# Side-chain swaps in an antibody against a KTSC domain protein

The antibody Fv covers a mixed surface on a KTSC domain-containing protein from Rhizobium rhizogenes: a serine-rich loop, a small hydrophobic patch and a helical stretch lined with arginines.

Target sequence: MEYYSLRSSLVRNILYDENAGNLDLFFVNGEIRCFSDVPKDVIRKLTQSKSPGRYYMRAIRDKYPRR

Starting antibody: VH: QVQLQESGPGLVKPSETLSLTCTVSGGSVSSGYVFWGWIRQPPGKGLEWIGSIYFNELEIYNPSLKSRVTISVDTSKNQFSLKMNSMTAADTAVYYCARGGDDDDDDDDVYDHDWFEYWGQGTLVTVSS VL: QSALTQPPSVSGAPGQRVAISCTGSSAVIGARNHVHWYQQLPRTAPKLLIYGGNIRASGVPDRFSGSQSGTSASLVITGLQPEDEADYFCQSWDFSSSQLVFGTGTKVTVL

The predicted pose of the binder on its target:
């Protein structure tokens, strides 16, 4: 289980479990969105992005299963 | 060019709900990476952000107003709206709708977009019995 | 207690330089929360001047410039014109309270 705090006006932090590729995003507004089958490389790109909210919309939201 | 216009009642009674609509022209309310916001300004005072809706789905509100505010999008009318419950005299202000972000889904060279480039003219809402 | 503080007013003669400060804590001004600036002419909506600390919005004359260092930001107007008489607001994101915040506002008077 990996925790990443993000300096973003949209995404406050994430939790990632590499075993099932489980990604939980904690949004600034208190929403939690949970995904499965997310590759580790996507986590690297999300956490290194200058705009994690835009990256989420472009690369995560519609590409991986919700759980 | 995108243009925004607020509409709604100019007078609201105390304890009632304010409903405002922003009509978007020259662009789509559903544009990819844009967000839509409401900002207010009491007469002679500064600007206060009420809230924004990102990507038609992610609502973020001013914490002091969150319990009584809802922002929503109506794609069929190309509009977005503000509802604010339990109005008081302290809510008397000019209300602005605004747009931030851009349509370019490839722009990764700035941090998360949090400024407003397009603004409506504003509409005065007075709360009085 | 405003999260972003500006002087209430500044003034200058036509052609001169004025500067408007915007100060806050590291939660509101820093490496990842850039300051934006708006001009508000009397009885009009705000107009974006500067975003991202130092980038001029489309159509904004180059006599307007922004800068940001530490927990302070500055808007500079050179070659001051009578039409620059307006209220000016800085704006950023406050990470400590998770909200978008505007500065207290500065009235620019052209003498």
């Amino acid at each position: 289980m990996e925790y990443y705090s993000l300096r973003s006006s949209l995404v406050r932090n994430i939790l990632y479990d590499e075993n099932a590729g489980n990604l939980d995003l904690f949004f600034v507004n208190g929403e939690i969105r949970c995904f499965s089958d997310v590759p580790k490389d996507v986590i690297r790109k999300l956490t290194q992005s200058k705009s994690p909210g835009r990256y989420y919309m472009r690369a995560i939201r519609d590409k991986y299963p919700r759980r | 060019q995108v243009q925004l216009q607020e509409s709604g009642p100019g007078l609201v009674k105390p304890s009632e709900t304010l409903s405002l609509t922003c009509t978007v022209s020259g662009g789509s309310v559903s544009s990819g990476y844009v967000f839509w916001g409401w900002i207010r300004q009491p007469p002679g005072k500064g600007l206060e952000w009420i809230g924004s809706i990102y990507f038609n789905e992610l609502e973020i509100y001013n914490p002091s107003l969150k319990s009584r505010v809802t922002i929503s999008v109506d794609t069929s009318k190309n509009q977005f709206s503000l509802k604010m419950n339990s109005m008081t005299a302290a809510d008397t202000a000019v209300y602005y709708c605004a747009r931030g972000g851009d349509d370019d889904d490839d722009d990764d060279d700035v941090y998360d977009h949090d400024w407003f480039e397009y603004w409506g003219q504003g509409t005065l809402v007075t709360v009085s019995s | 207690q405003s999260a972003l503080t500006q002087p209430p007013s500044v003034s200058g003669a036509p052609g001169q330089r004025v500067a408007i400060s915007c100060t806050g804590s590291s939660a509101v001004i820093g490496a990842r929360n850039h300051v934006h600036w708006y001009q508000q002419l009397p009885r009009t909506a705000p107009k974006l001047l500067i975003y991202g600390g130092n980038i001029r919005a489309s159509g904004v004359p180059d006599r307007f410039s922004g800068s940001q260092s530490g927990t302070s930001a500055s808007l500079v107007i050179t070659g001051l014109q009578p039409e620059d008489e307006a209220d000016y607001f800085c704006q950023s994101w406050d990470f400590s309270s998770s909200q978008l915040v505007f500065g207290t506002g500065t009235k620019v008077t052209v003498l």

Numbering is sequential along each chain and follows no antibody scheme. Initially, the heavy-chain CDR-H2 loop covers target Leu10, Phe27, Val28 and Met57. CDR-H1 and the acidic CDR-H3 meet target Arg54, while light-chain residues rest against target Arg7, Ser8 and Ser9.

All structures and effects described here are predictions, with no experimental test behind them. Each mutant is compared with the template, the best design up to that point.

## 1. Heavy-chain F55G/L58I/D112E and light-chain F95Y

Heavy-chain F55G/L58I/D112E with light-chain F95Y is computed to be favorable and becomes the template. In CDR-H3, Asp112 hydrogen-bonds to target Ser8, Ser51 and Gly53. The longer Glu112 gives up the Ser51 bond but adds bonds to target Ser9 and the Lys50 backbone, and packs against Ser8 and Leu10.

Heavy-chain Gly55 loses the old ring's packing on target Leu10 and Met57, while heavy-chain Ile58 and light-chain Tyr95 keep their predecessors' partners. Glutamate's reach plausibly helps, but the four swaps are not separated.

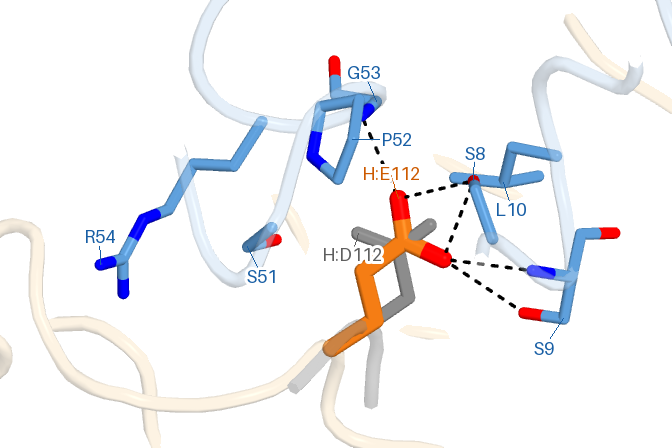
Heavy-chain D112E near target Ser8 to Leu10 and Ser51 to Arg54, with the old side chain gray, the new one orange and target residues blue. In every panel, a dashed line is a polar contact in that particular model; the text counts only contacts that most of the models share.

## 2. Heavy-chain I60M/D103N

The computed effect of heavy-chain I60M/D103N is unfavorable. In CDR-H2, Met60 packs against target Val28 and Asn29, where isoleucine only grazes the surface. Heavy-chain D103N moves a backbone hydrogen bond from target Arg58 to Arg54. Losing a negative charge near these arginines may outweigh the added packing.

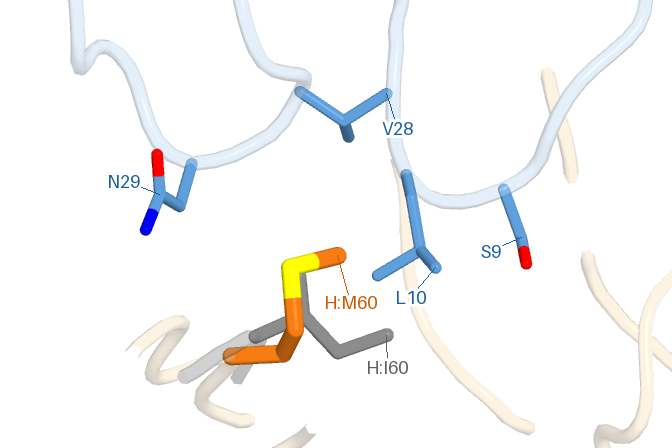
Heavy-chain I60M beside target Ser9, Leu10, Val28 and Asn29.

## 3. Heavy-chain Y33M/I58D/E112V/H113Q

Heavy-chain Y33M/I58D/E112V/H113Q is computed to be strongly unfavorable. The mutant cannot be placed reliably on the target, so its contacts are unknown. Judging from the template, heavy-chain Asp58 would bring a charge against target Leu10 and Phe27, and heavy-chain Val112 could not replace glutamate's side-chain hydrogen bonds.

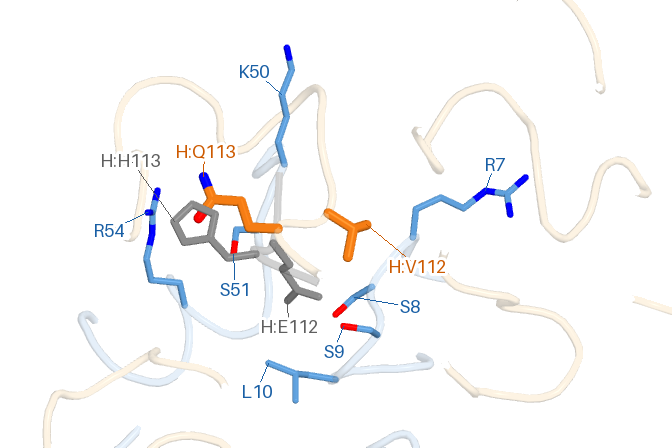
Heavy-chain E112V/H113Q laid onto the template's pose, near target Arg7 to Leu10, Lys50, Ser51 and Arg54.

## 4. Heavy-chain D108Y/D109L

Heavy-chain D108Y/D109L comes out as unfavorable in the computation. Both CDR-H3 positions only brush the area around target Lys50, before and after. The larger side chains gain no firm packing, and removing two acids probably reduces attraction to this basic surface.

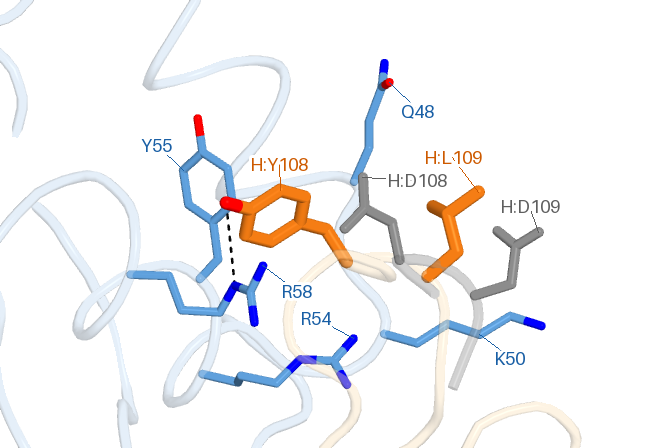
Heavy-chain D108Y/D109L near target Lys50, Arg54 and Arg58.

## 5. Heavy-chain Y54L/D106E/V110I and light-chain Y95M

Together, heavy-chain Y54L/D106E/V110I and light-chain Y95M are computed to be highly unfavorable. In CDR-H2, Leu54 retains tyrosine's contacts with target Leu10 and Met57, and the two CDR-H3 swaps shed only marginal ones. Light-chain Met95 keeps target Arg7 but loses Ser8. Removing two aromatic rings may loosen the fit, although the contacts hardly explain so large a penalty.

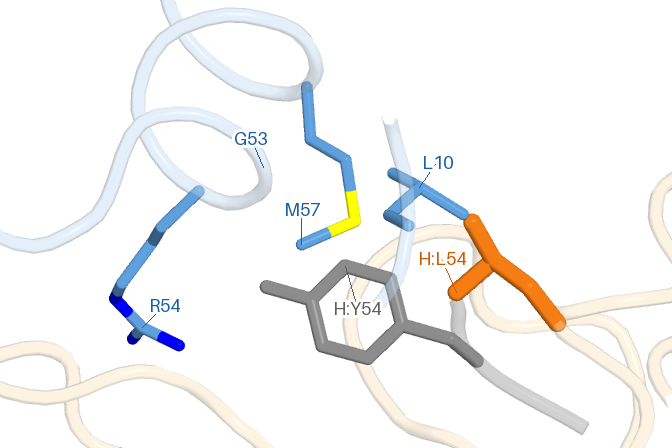
Heavy-chain Y54L with target Leu10, Gly53, Arg54 and Met57.

## 6. Heavy-chain Y54V/D106Y/Y111W/E112I

A strongly unfavorable effect is computed for heavy-chain Y54V/D106Y/Y111W/E112I. Heavy-chain Ile112 loses glutamate's whole hydrogen-bond network, and heavy-chain Val54 no longer reaches target Met57. In CDR-H3, Tyr106 gains packing on target Arg54 and Trp111 stays against target Lys50. The lost network is a likely cause, though not an isolated one.

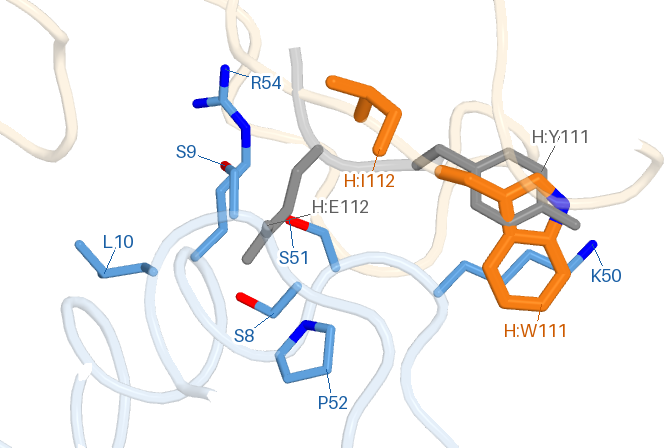
Heavy-chain Y111W/E112I near target Ser8, Ser9, Lys50 and Ser51.

## 7. Heavy-chain D109Q

On its own, heavy-chain D109Q is computed to be unfavorable. Aspartate lightly touches target Lys50, whereas glutamine finds no lasting partner, and nearby packing is rearranged. As in mutant 4, the result suggests that a CDR-H3 acid can contribute through charge without close contact.

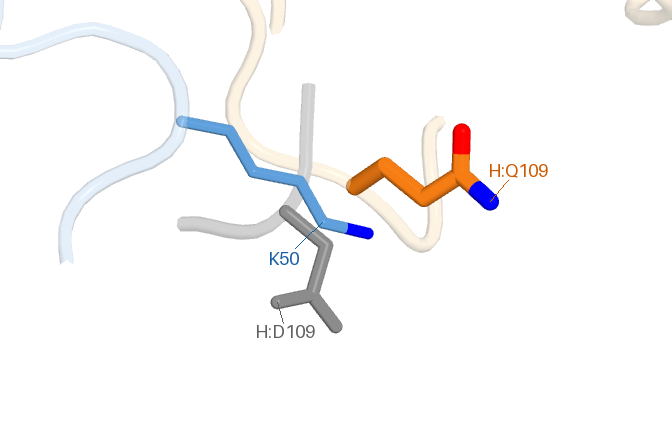
Heavy-chain D109Q and target Lys50.

## 8. Heavy-chain G32K/Y33L

Heavy-chain G32K/Y33L is computed to be favorable, and both CDR-H1 swaps enter the template. Where glycine has no stable contact, heavy-chain Lys32 lies against target Arg61 and forms a salt bridge with target Asp62. Heavy-chain Leu33 keeps tyrosine's packing on target Met57 and Arg58 and adds Arg54. Either swap could help by covering more of the helix.

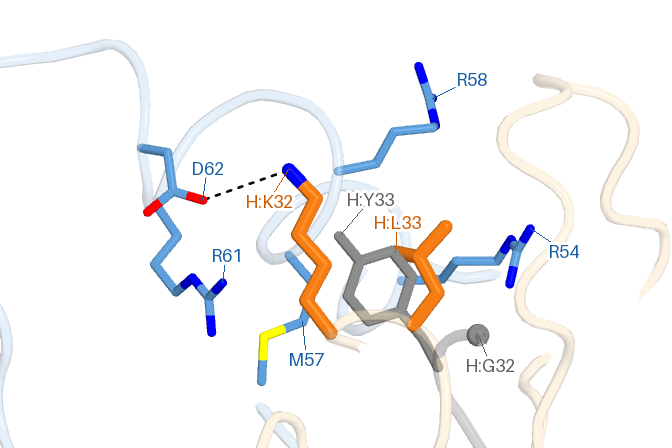
Heavy-chain G32K/Y33L with target Arg54, Met57, Arg58, Arg61 and Asp62.

## 9. Heavy-chain Y111E

Heavy-chain Y111E is computed to be about neutral and is not retained here. Both side chains merely skim target Lys50 and Ser51, so the ring appears dispensable, and the new acid finds no salt bridge.

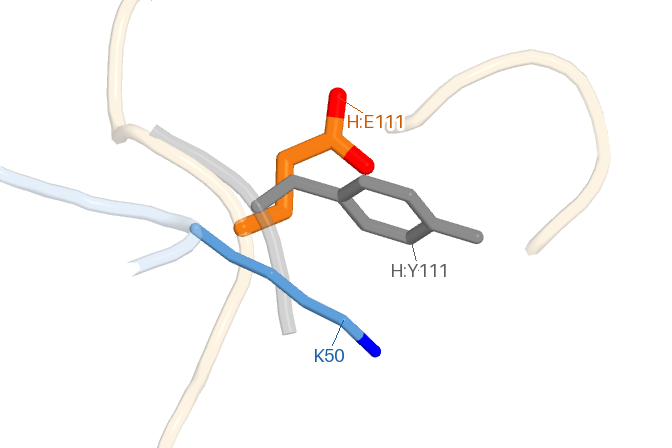
Heavy-chain Y111E beside target Lys50.

## 10. Heavy-chain F35Y

Little change is computed for heavy-chain F35Y, and the template stands. Neither ring at this CDR-H1 position holds a steady contact with the target, leaving the added hydroxyl without a partner there. A few contacts elsewhere disappear at no evident cost.

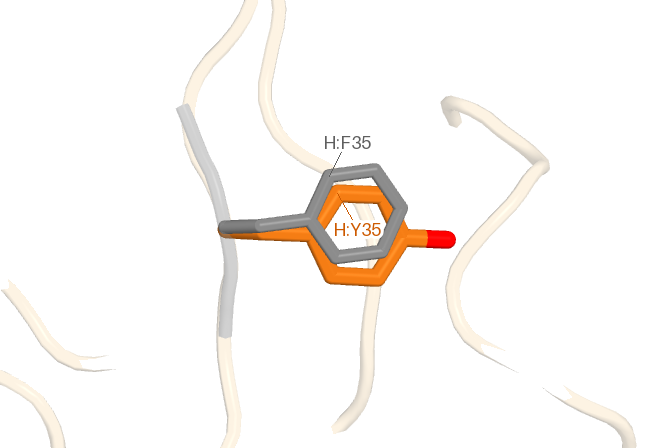
Heavy-chain F35Y, with no target residue close enough to draw.

## 11. Heavy-chain Y54F/G55Y

The heavy-chain pair Y54F/G55Y is computed to be very unfavorable. Heavy-chain Phe54 still packs against target Leu10, while the adjacent Tyr55 only grazes target Met57 and Arg61 and loses glycine's backbone hydrogen bond to Arg61. The loop may need glycine's flexibility, the hydroxyl at position 54, or both.

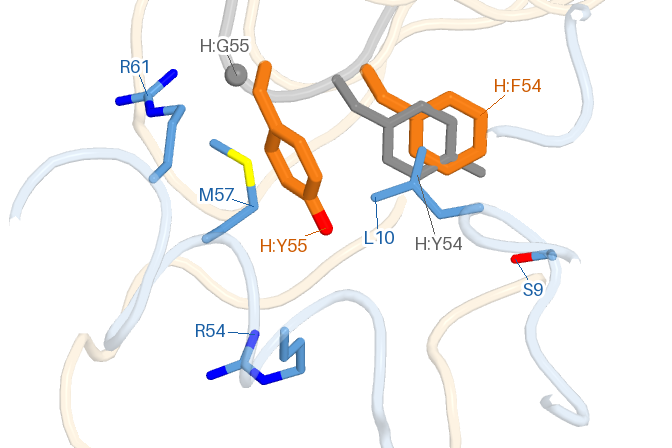
Heavy-chain Y54F/G55Y near target Leu10, Met57 and Arg61.

## 12. Light-chain S98K

For light-chain S98K, the computed outcome is unfavorable. This CDR-L3 swap trades a hydrogen bond to target Arg12 for packing on target Val28, and heavy-chain Glu112 loses a bond to target Ser9. A positive charge near an arginine probably fits less well than a small hydroxyl.

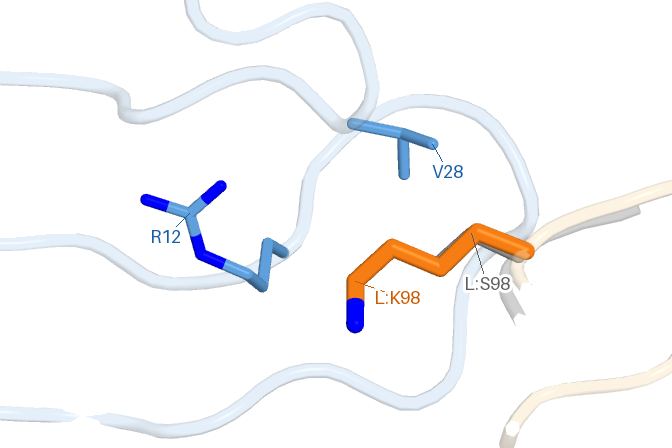
Light-chain S98K with target Arg12 and Val28.

## 13. Heavy-chain I58Q

Heavy-chain I58Q alone is computed to be strongly unfavorable. Isoleucine sits against target Leu10, Phe27, Arg33 and Met57. Glutamine keeps the first three, loses Met57 and hydrogen-bonds to target Glu31. That bond apparently cannot repay the cost of placing a polar amide in a largely hydrophobic patch.

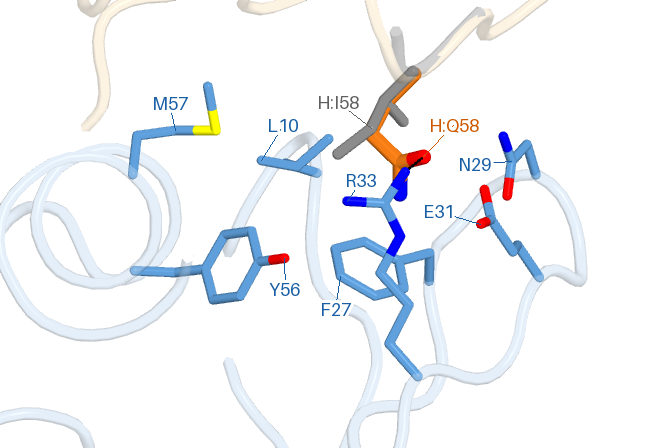
Heavy-chain I58Q among target Leu10, Phe27, Glu31, Arg33 and Met57.

## 14. Heavy-chain N56G/Y111E

Heavy-chain N56G/Y111E is computed to be favorable and is carried forward. Heavy-chain position 56 has no stable target contact in either form, and position 111 still skims target Lys50 and Ser51. Elsewhere, heavy-chain Asp108 gains a salt bridge to target Arg58. Since Y111E alone is neutral on the same template, the gain points to N56G or the combination, perhaps because glycine eases the CDR-H2 turn.

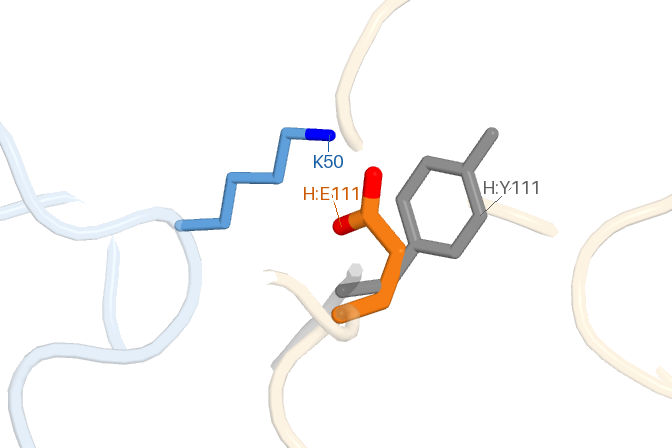
Heavy-chain Y111E near target Lys50.

## 15. Light-chain L100Q

A favorable effect is computed for light-chain L100Q, which joins the template. Leucine at this CDR-L3 site makes no steady contact, and glutamine just reaches target Ser9. The benefit may be indirect: heavy-chain Leu33 gains a backbone hydrogen bond to target Arg54, heavy-chain Asp102 forms a salt bridge with that arginine, and heavy-chain Ile58 regains target Met57.

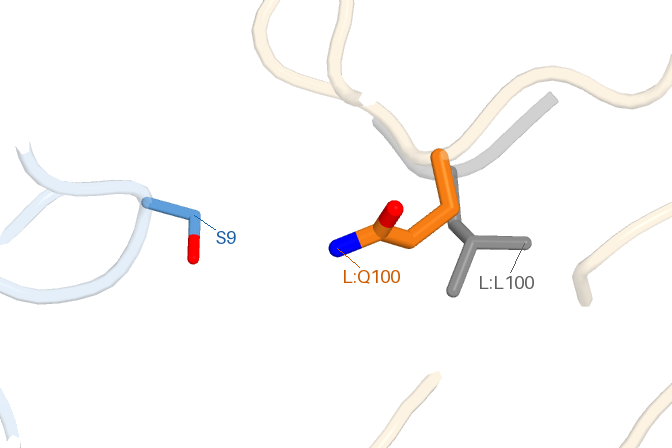
Light-chain L100Q beside target Ser9.

## 16. Heavy-chain L33V

Heavy-chain L33V is computed to be unfavorable. Leucine spans target Arg54, Met57 and Arg58, with a backbone hydrogen bond to Arg54, but valine retains only Arg58. CDR-H3 also loses salt bridges to both arginines. Valine seems too short to cover this face of the helix.

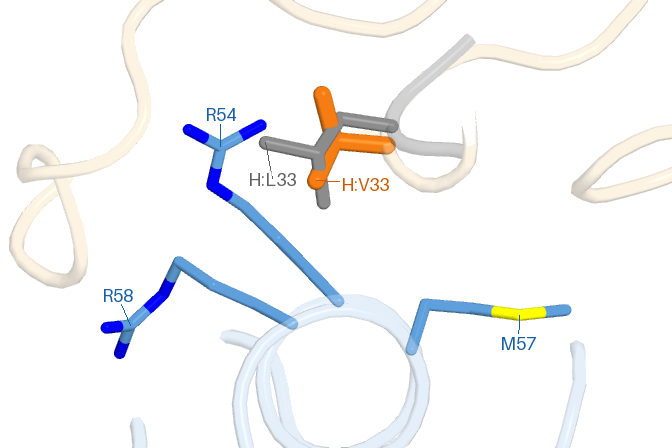
Heavy-chain L33V with target Arg54, Met57 and Arg58.

## 17. Heavy-chain I60V/D107L

Heavy-chain I60V/D107L makes essentially no computed difference, so the template is kept. Heavy-chain Val60 holds target Val28 but loses Leu10, and heavy-chain Leu107 forfeits a salt bridge to target Arg58. The contacts do not explain this tolerance, though neighboring acids may compensate.

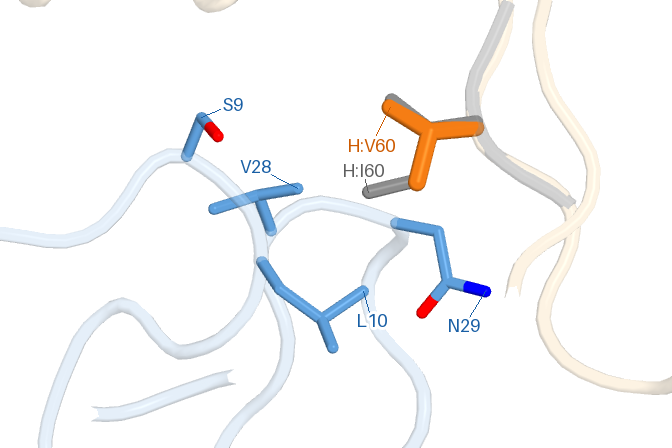
Heavy-chain I60V near target Ser9, Leu10, Val28 and Asn29.

## Final design and target preferences

The best design is mutant 15, computed to be far more favorable than the start, with a confidently predicted interface. It carries heavy-chain G32K/Y33L/F55G/N56G/L58I/Y111E/D112E and light-chain F95Y/L100Q.

Final antibody: VH: QVQLQESGPGLVKPSETLSLTCTVSGGSVSSKLVFWGWIRQPPGKGLEWIGSIYGGEIEIYNPSLKSRVTISVDTSKNQFSLKMNSMTAADTAVYYCARGGDDDDDDDDVEEHDWFEYWGQGTLVTVSS VL: QSALTQPPSVSGAPGQRVAISCTGSSAVIGARNHVHWYQQLPRTAPKLLIYGGNIRASGVPDRFSGSQSGTSASLVITGLQPEDEADYFCQSWDYSSSQQVFGTGTKVTVL

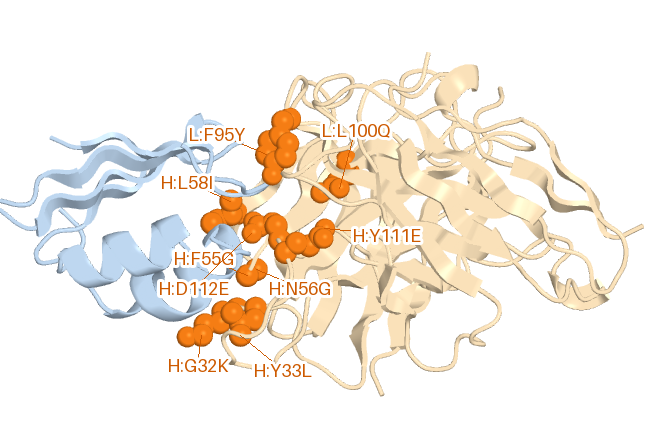
The final complex, with the target pale blue, the antibody pale orange and side chains that differ from the start as orange spheres.

The predictions favor a hydrophobic side chain such as heavy-chain Ile58 against target Leu10 and Phe27, and leucine over valine at heavy-chain position 33 along the helix. Single swaps support both. They also favor heavy-chain Glu112 hydrogen-bonding into the serine loop, Lys32 beside the helix, Tyr54 on the hydrophobic patch and glycines at 55 and 56, although that evidence comes from combined swaps. Light-chain Trp93 and Tyr95 cover the serine loop, with polar Gln100 preferred nearby in the same chain.

The modelled interface also calls for a broadly acidic CDR-H3 facing target Lys50, Arg54 and Arg58, including heavy-chain Asp109, though not every acid is needed. The predictions argue against polar residues at heavy-chain position 58 and lysine at light-chain position 98, and, less directly, against aliphatic residues at heavy-chain position 112 or a bulky ring at heavy-chain position 55.